The target is the protein component of ribonuclease P, the enzyme that trims precursor tRNAs, from Candidatus Wolfebacteria. Its site is mostly helical, with a little loop, and mixes hydrophobic side chains with polar and charged ones.

Target sequence: MLQKFFRLPIQEWMKDKKSKTIAIKGNFFIVRKRENGKNFSRFGVLASAKVFRGAVKRNRIKRKIFEAIRVSGLCQIPGKDILISVLPVAAGLPEEKIMESLPIILEKI

Starting nanobody: DVQLQASGGGSVQAGGSLRLSCVASQNVADFNFAGWYRQVPGSQRERVALIIGGRARLAGSVEGRFTISRDNAKNSIYLQMNNLKPEDSAVYYCRALLGKWYWGQGTQVTVSS

Numbering runs sequentially along each chain and follows no antibody scheme. Every structure and binding outcome here is computed, and none is measured. Each mutant is made from, and compared with, the best design so far, called the parent.

The first mutant is N32F/F33N/L97W. In CDR1, N32 rests on target S72 and F33 on S72, L74, L106 and E107, while L97 in CDR3 meets target L74 and I77. The mutations make the nanobody a far poorer predicted binder. No reliable pose emerges. Losing a well-surrounded aromatic ring while enlarging two other side chains may spoil the fit.

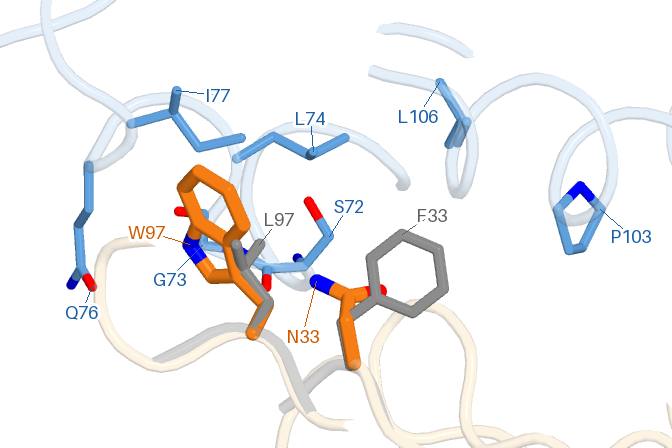
F33N/L97W is overlaid on the parent's pose near target S72, L74, I77 and L106, with old side chains gray, new ones orange and target residues blue. Throughout, dashed lines are the polar contacts of just the one model drawn; the text goes by what most predictions agree on, which may be fewer bonds.

A56T/R57T/L58Y alters CDR2, where R57 lies against target P103 and the other two have no steady contact. This mutant is predicted to bind more tightly, and becomes the parent. T57 keeps P103 and adds packing and a backbone hydrogen bond with target E100, which T56 only brushes; Y58 makes no steady contact. Binder L50 gains target P103 and I104, and binder N32 trades S72 for a hydrogen bond to the V71 backbone. A shorter residue at 57 may let the surfaces settle closer.

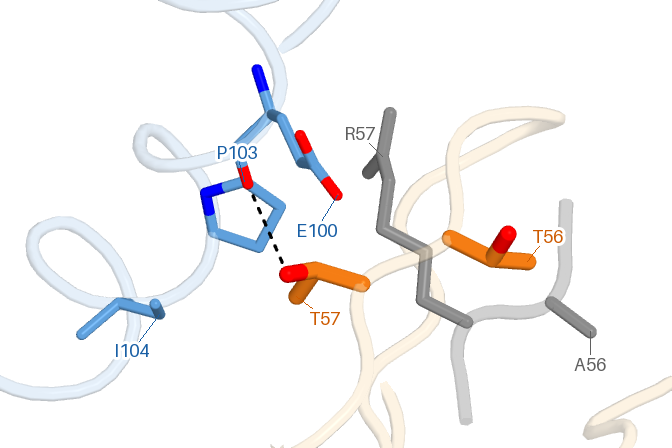
R57T/A56T is shown with target E100, P103 and I104.

F33Y/L50Y/G53E changes the F33 ring and two CDR2 residues: L50, which covers target P103, I104 and E107, and G53, which grazes V71. The combination greatly weakens the modelled interaction. The binder cannot be placed with confidence, perhaps because all three mutations add bulk and polarity where room is limited.

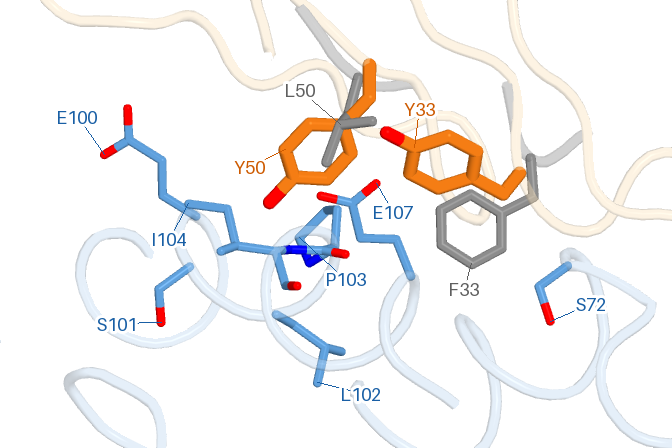
F33Y/L50Y is overlaid on the parent's pose beside target S72, P103, I104 and E107.

F33M/R55I/T57I replaces F33, the T57 that bonds to target E100, and CDR2's R55, which forms a salt bridge with target E96 and leans on M99 and P103. The set is predicted to be highly detrimental to binding. M33 keeps the ring's partners, but I55 touches only P103, and I57 meets P103 and I104 without the hydrogen bond. Binder L50 also loses I104. Several losses may be adding up.

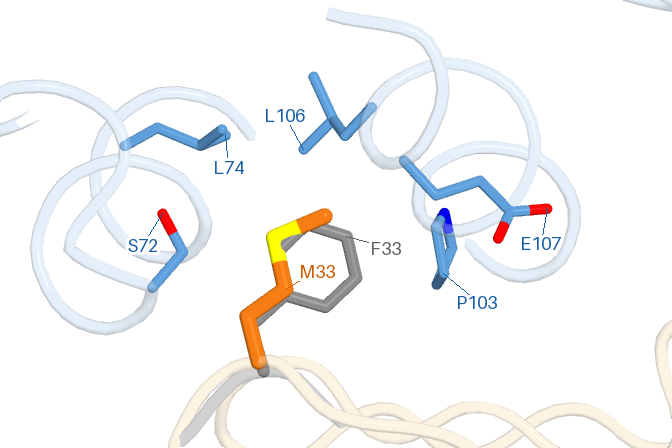
F33M is shown among target S72, L74, P103, L106 and E107.

In D30N/N32W/W101E, CDR1's D30 starts with no steady contact, N32 bonds to the target V71 backbone, and CDR3's W101 rests on target E107. The computed effect on binding is strongly unfavorable. No dependable pose is found. Tryptophan may be too large at 32, and a glutamate at 101 could repel E107.

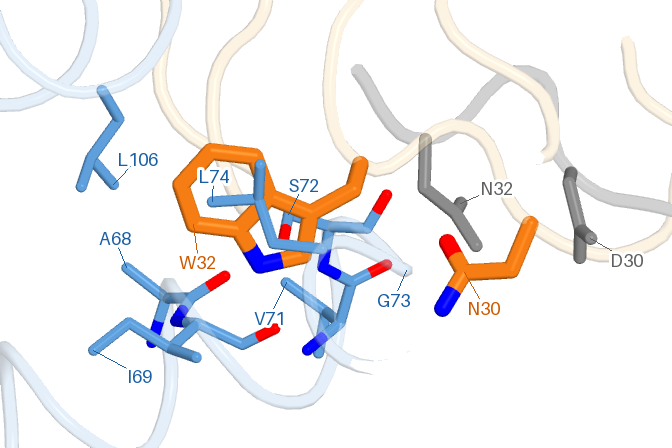
N32W/D30N is overlaid on the parent's pose near target A68, V71 and S72.

D30G/N32D/R95L revisits those CDR1 positions and removes the salt bridge between CDR3's R95 and target E107. It yields a poorer predicted binder than the parent. The nanobody adopts a different pose, with D32 on target P103 and L95 just reaching V71. The lost polar contacts may have helped set its orientation.

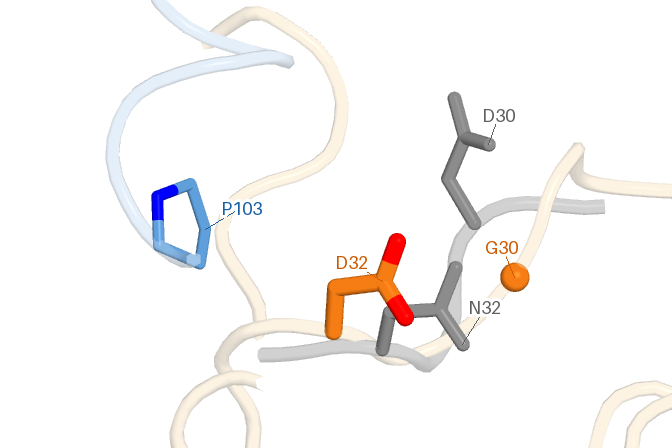
N32D/D30G is shown near target P103, with the parent overlaid on the mutant's pose.

I52L changes one CDR2 residue, which sits against target A68, S72, P103 and L106. It is expected to leave the nanobody binding more tightly, and is carried forward. L52 keeps all those partners but L106, binder F33 gains P103, and binder T57 stops packing against E100. The two isomers are similarly hydrophobic, so shape is the likely cause: moving the branch away from the backbone may ease local packing.

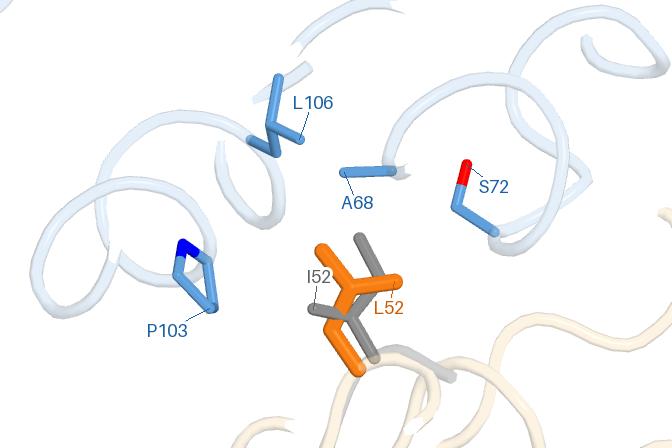
I52L is shown with target A68, S72, P103 and L106.

T57Y/L97M/G99I spans two loops. T57 bonds to target E100 and touches I104, L97 covers target G73, L74 and I77, and CDR3's G99 skims Q76 and I77. Together the mutations weaken the predicted interaction. Y57 keeps I104 but loses the bond, M97 keeps its partners, I99 skims only Q76, and binder W101 gains L74. These modest shifts do not clearly explain the result.

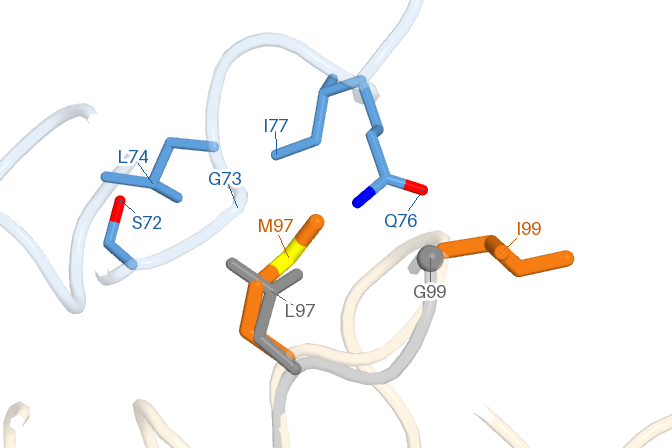
L97M/G99I is shown beside target G73, L74, Q76 and I77.

L50M/L52G/R95Y replaces the two leucines on target P103, along with R95, which holds E107 by a salt bridge and a backbone hydrogen bond. It is expected to be very damaging to binding. There is no trustworthy pose to inspect, but glycine probably leaves a hollow at 52, and tyrosine cannot supply the positive charge.

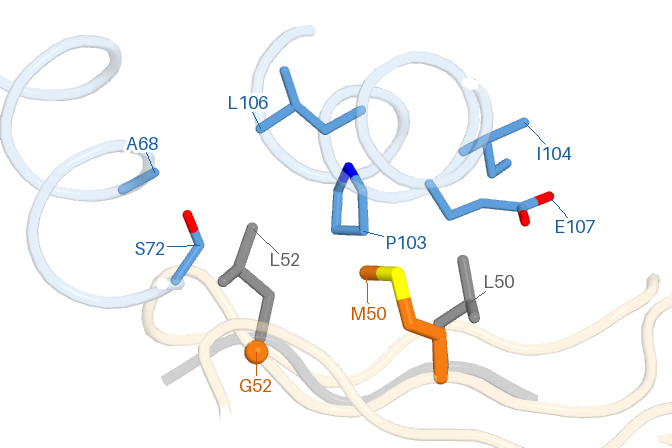
L50M/L52G is overlaid on the parent's pose near target A68, S72, P103 and I104.

T57W alone exchanges the threonine that bonds to the target E100 backbone and touches I104. Its computed effect on binding is about neutral, and the parent stays. W57 retains I104 without the bond, and binder N32 loses its packing on V71. Position 57 evidently has room for a large ring, and its hydrogen bond seems dispensable or replaceable by packing.

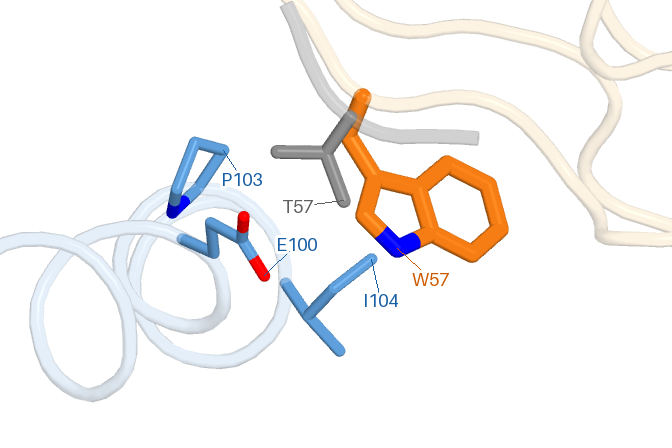
T57W is shown with target E100, P103 and I104.

L97G removes the side chain lying across target G73, L74 and I77. This makes the nanobody a much poorer predicted binder. No convincing pose remains. Hydrophobic cover for this patch appears important, though glycine may also make CDR3 too flexible.

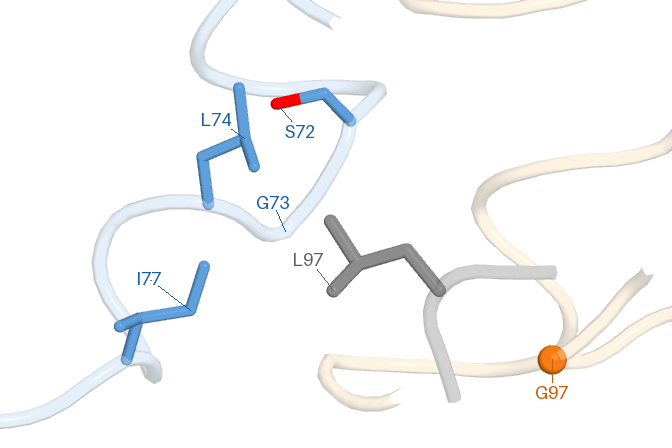
L97G is shown near target S72, G73, L74 and I77.

F33M now comes by itself, in a parent whose ring touches target S72, L74, P103, L106 and E107. The mutant is predicted to bind less tightly. M33 loses P103 and keeps the rest. A flexible chain probably fills this space less well than a flat, rigid ring, even when their neighbors are nearly the same.

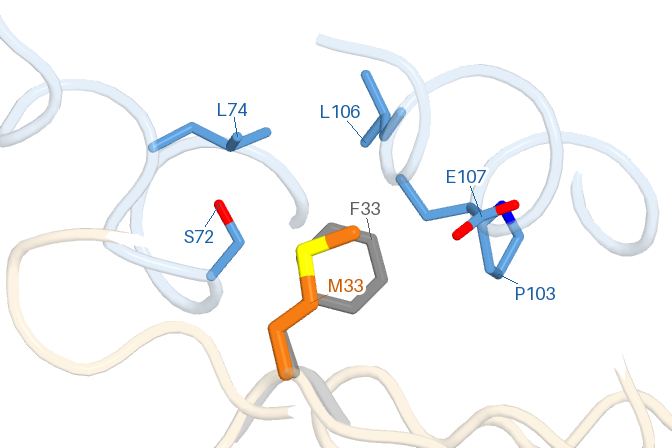
F33M is shown against target S72, L74, P103, L106 and E107.

R95K swaps the arginine that engages both the side chain and backbone of target E107. It leaves the modelled interaction about as strong, and is not adopted. K95 preserves the salt bridge without the backbone hydrogen bond, suggesting that charge is what matters here.

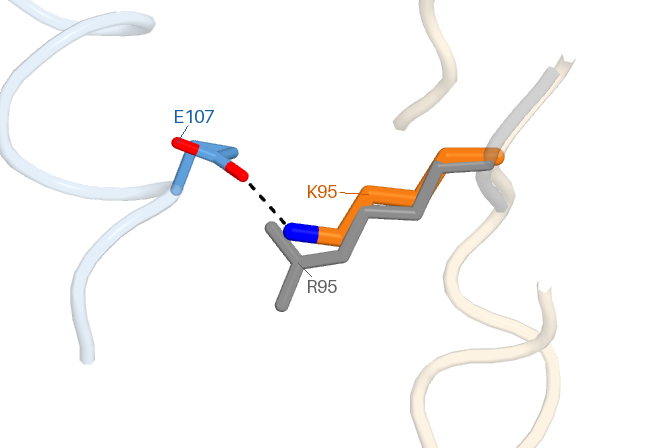
R95K is shown with target E107.

In D30N/G54P/R55Y, neither D30 nor CDR2's G54 has a steady contact, while R55 pairs with target E96 and rests on M99. The set is predicted to benefit binding, and gives the new parent. N30 hydrogen-bonds to the target V71 backbone, Y55 keeps M99 without the salt bridge, and P54 makes no steady contact. Binder R95 loses its backbone bond to E107. The new hydrogen bond, aromatic packing or a loop stiffened by proline could each contribute.

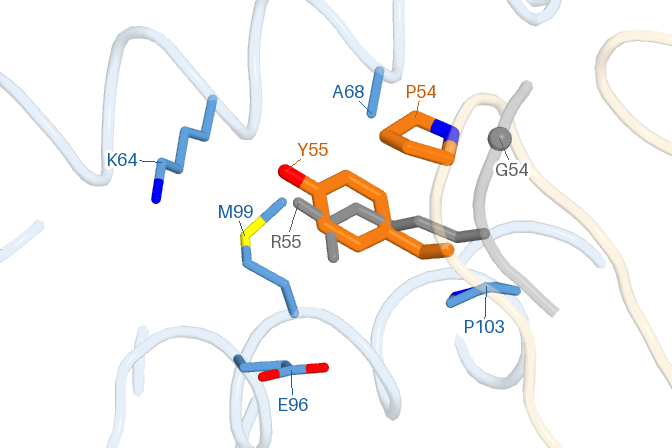
R55Y/G54P is shown near target K64, A68, E96, M99 and P103.

T56A restores the starting alanine where threonine only brushes target E100. The predicted effect on binding is roughly neutral, so T56 stays. A56 brushes E100 too, which suggests that the earlier gain from A56T/R57T/L58Y owes little to position 56.

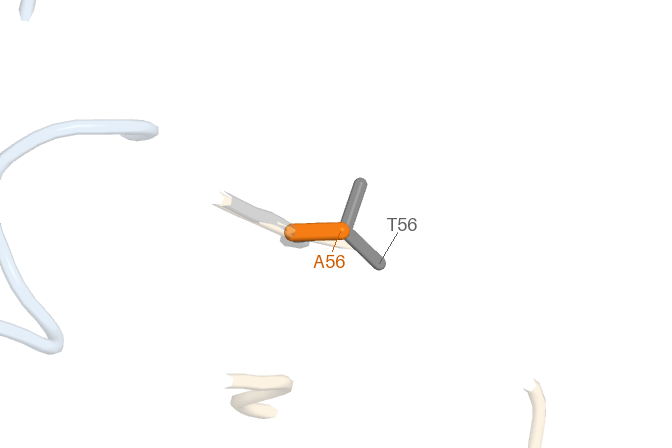
T56A is shown with no target residue close enough to draw.

F33W/L52V/Y55I enlarges the ring between target L74 and P103, shortens the leucine on A68, S72, L102 and P103, and replaces the tyrosine on M99. The result is a poorer predicted binder. W33 keeps its partners, V52 loses A68 and L102, and I55 adds P103. Elsewhere, binder T57 trades I104 for the E100 backbone bond, L97 gains G73, and W101 loses E107. Valine may underfill its space, though the mutations cannot be separated.

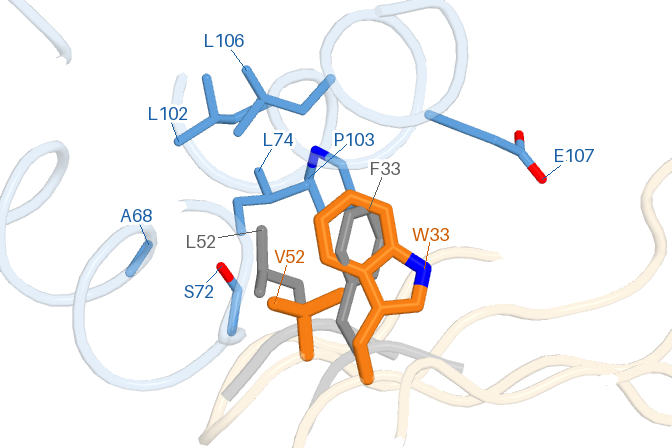
F33W/L52V is shown with target A68, S72, L74, L102, P103, L106 and E107.

The best design carries D30N/I52L/G54P/R55Y/A56T/R57T/L58Y. It is predicted to bind far better than the start, with a confidently modelled interface.

Final sequence: DVQLQASGGGSVQAGGSLRLSCVASQNVANFNFAGWYRQVPGSQRERVALILGPYTTYAGSVEGRFTISRDNAKNSIYLQMNNLKPEDSAVYYCRALLGKWYWGQGTQVTVSS

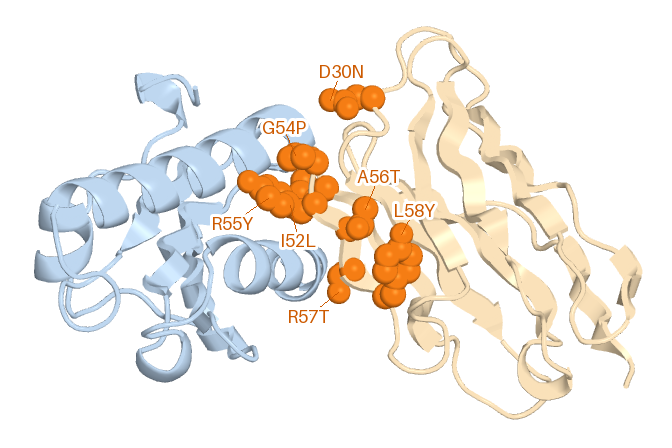
The whole final complex shows the target in pale blue and the binder in pale orange, with side chains that differ from the start as orange spheres.

Against this target, the predictions favor a closely fitted hydrophobic center: phenylalanine at binder position 33 among target S72, L74, P103 and L106, leucine at 52 against A68 and P103, and leucine at 97 over L74 and I77. They also favor a positive residue at 95, arginine or lysine, facing target E107. The best design surrounds that glutamate with binder L50, W101 and framework Y37 and R47, although none of these is tested alone.

At the rim, the favored design has asparagines at 30 and 32 bonding to the target V71 backbone and tyrosine at 55 on M99, while positions 56 and 57 tolerate some variety. The predictions argue against stripping the side chain from 97 or exchanging the ring at 33 for methionine. Less directly, since the evidence comes from combined mutations, they discourage shrinking 52, placing large aromatics at 32 or 50, removing the charge at 95, and setting an acid beside target E107.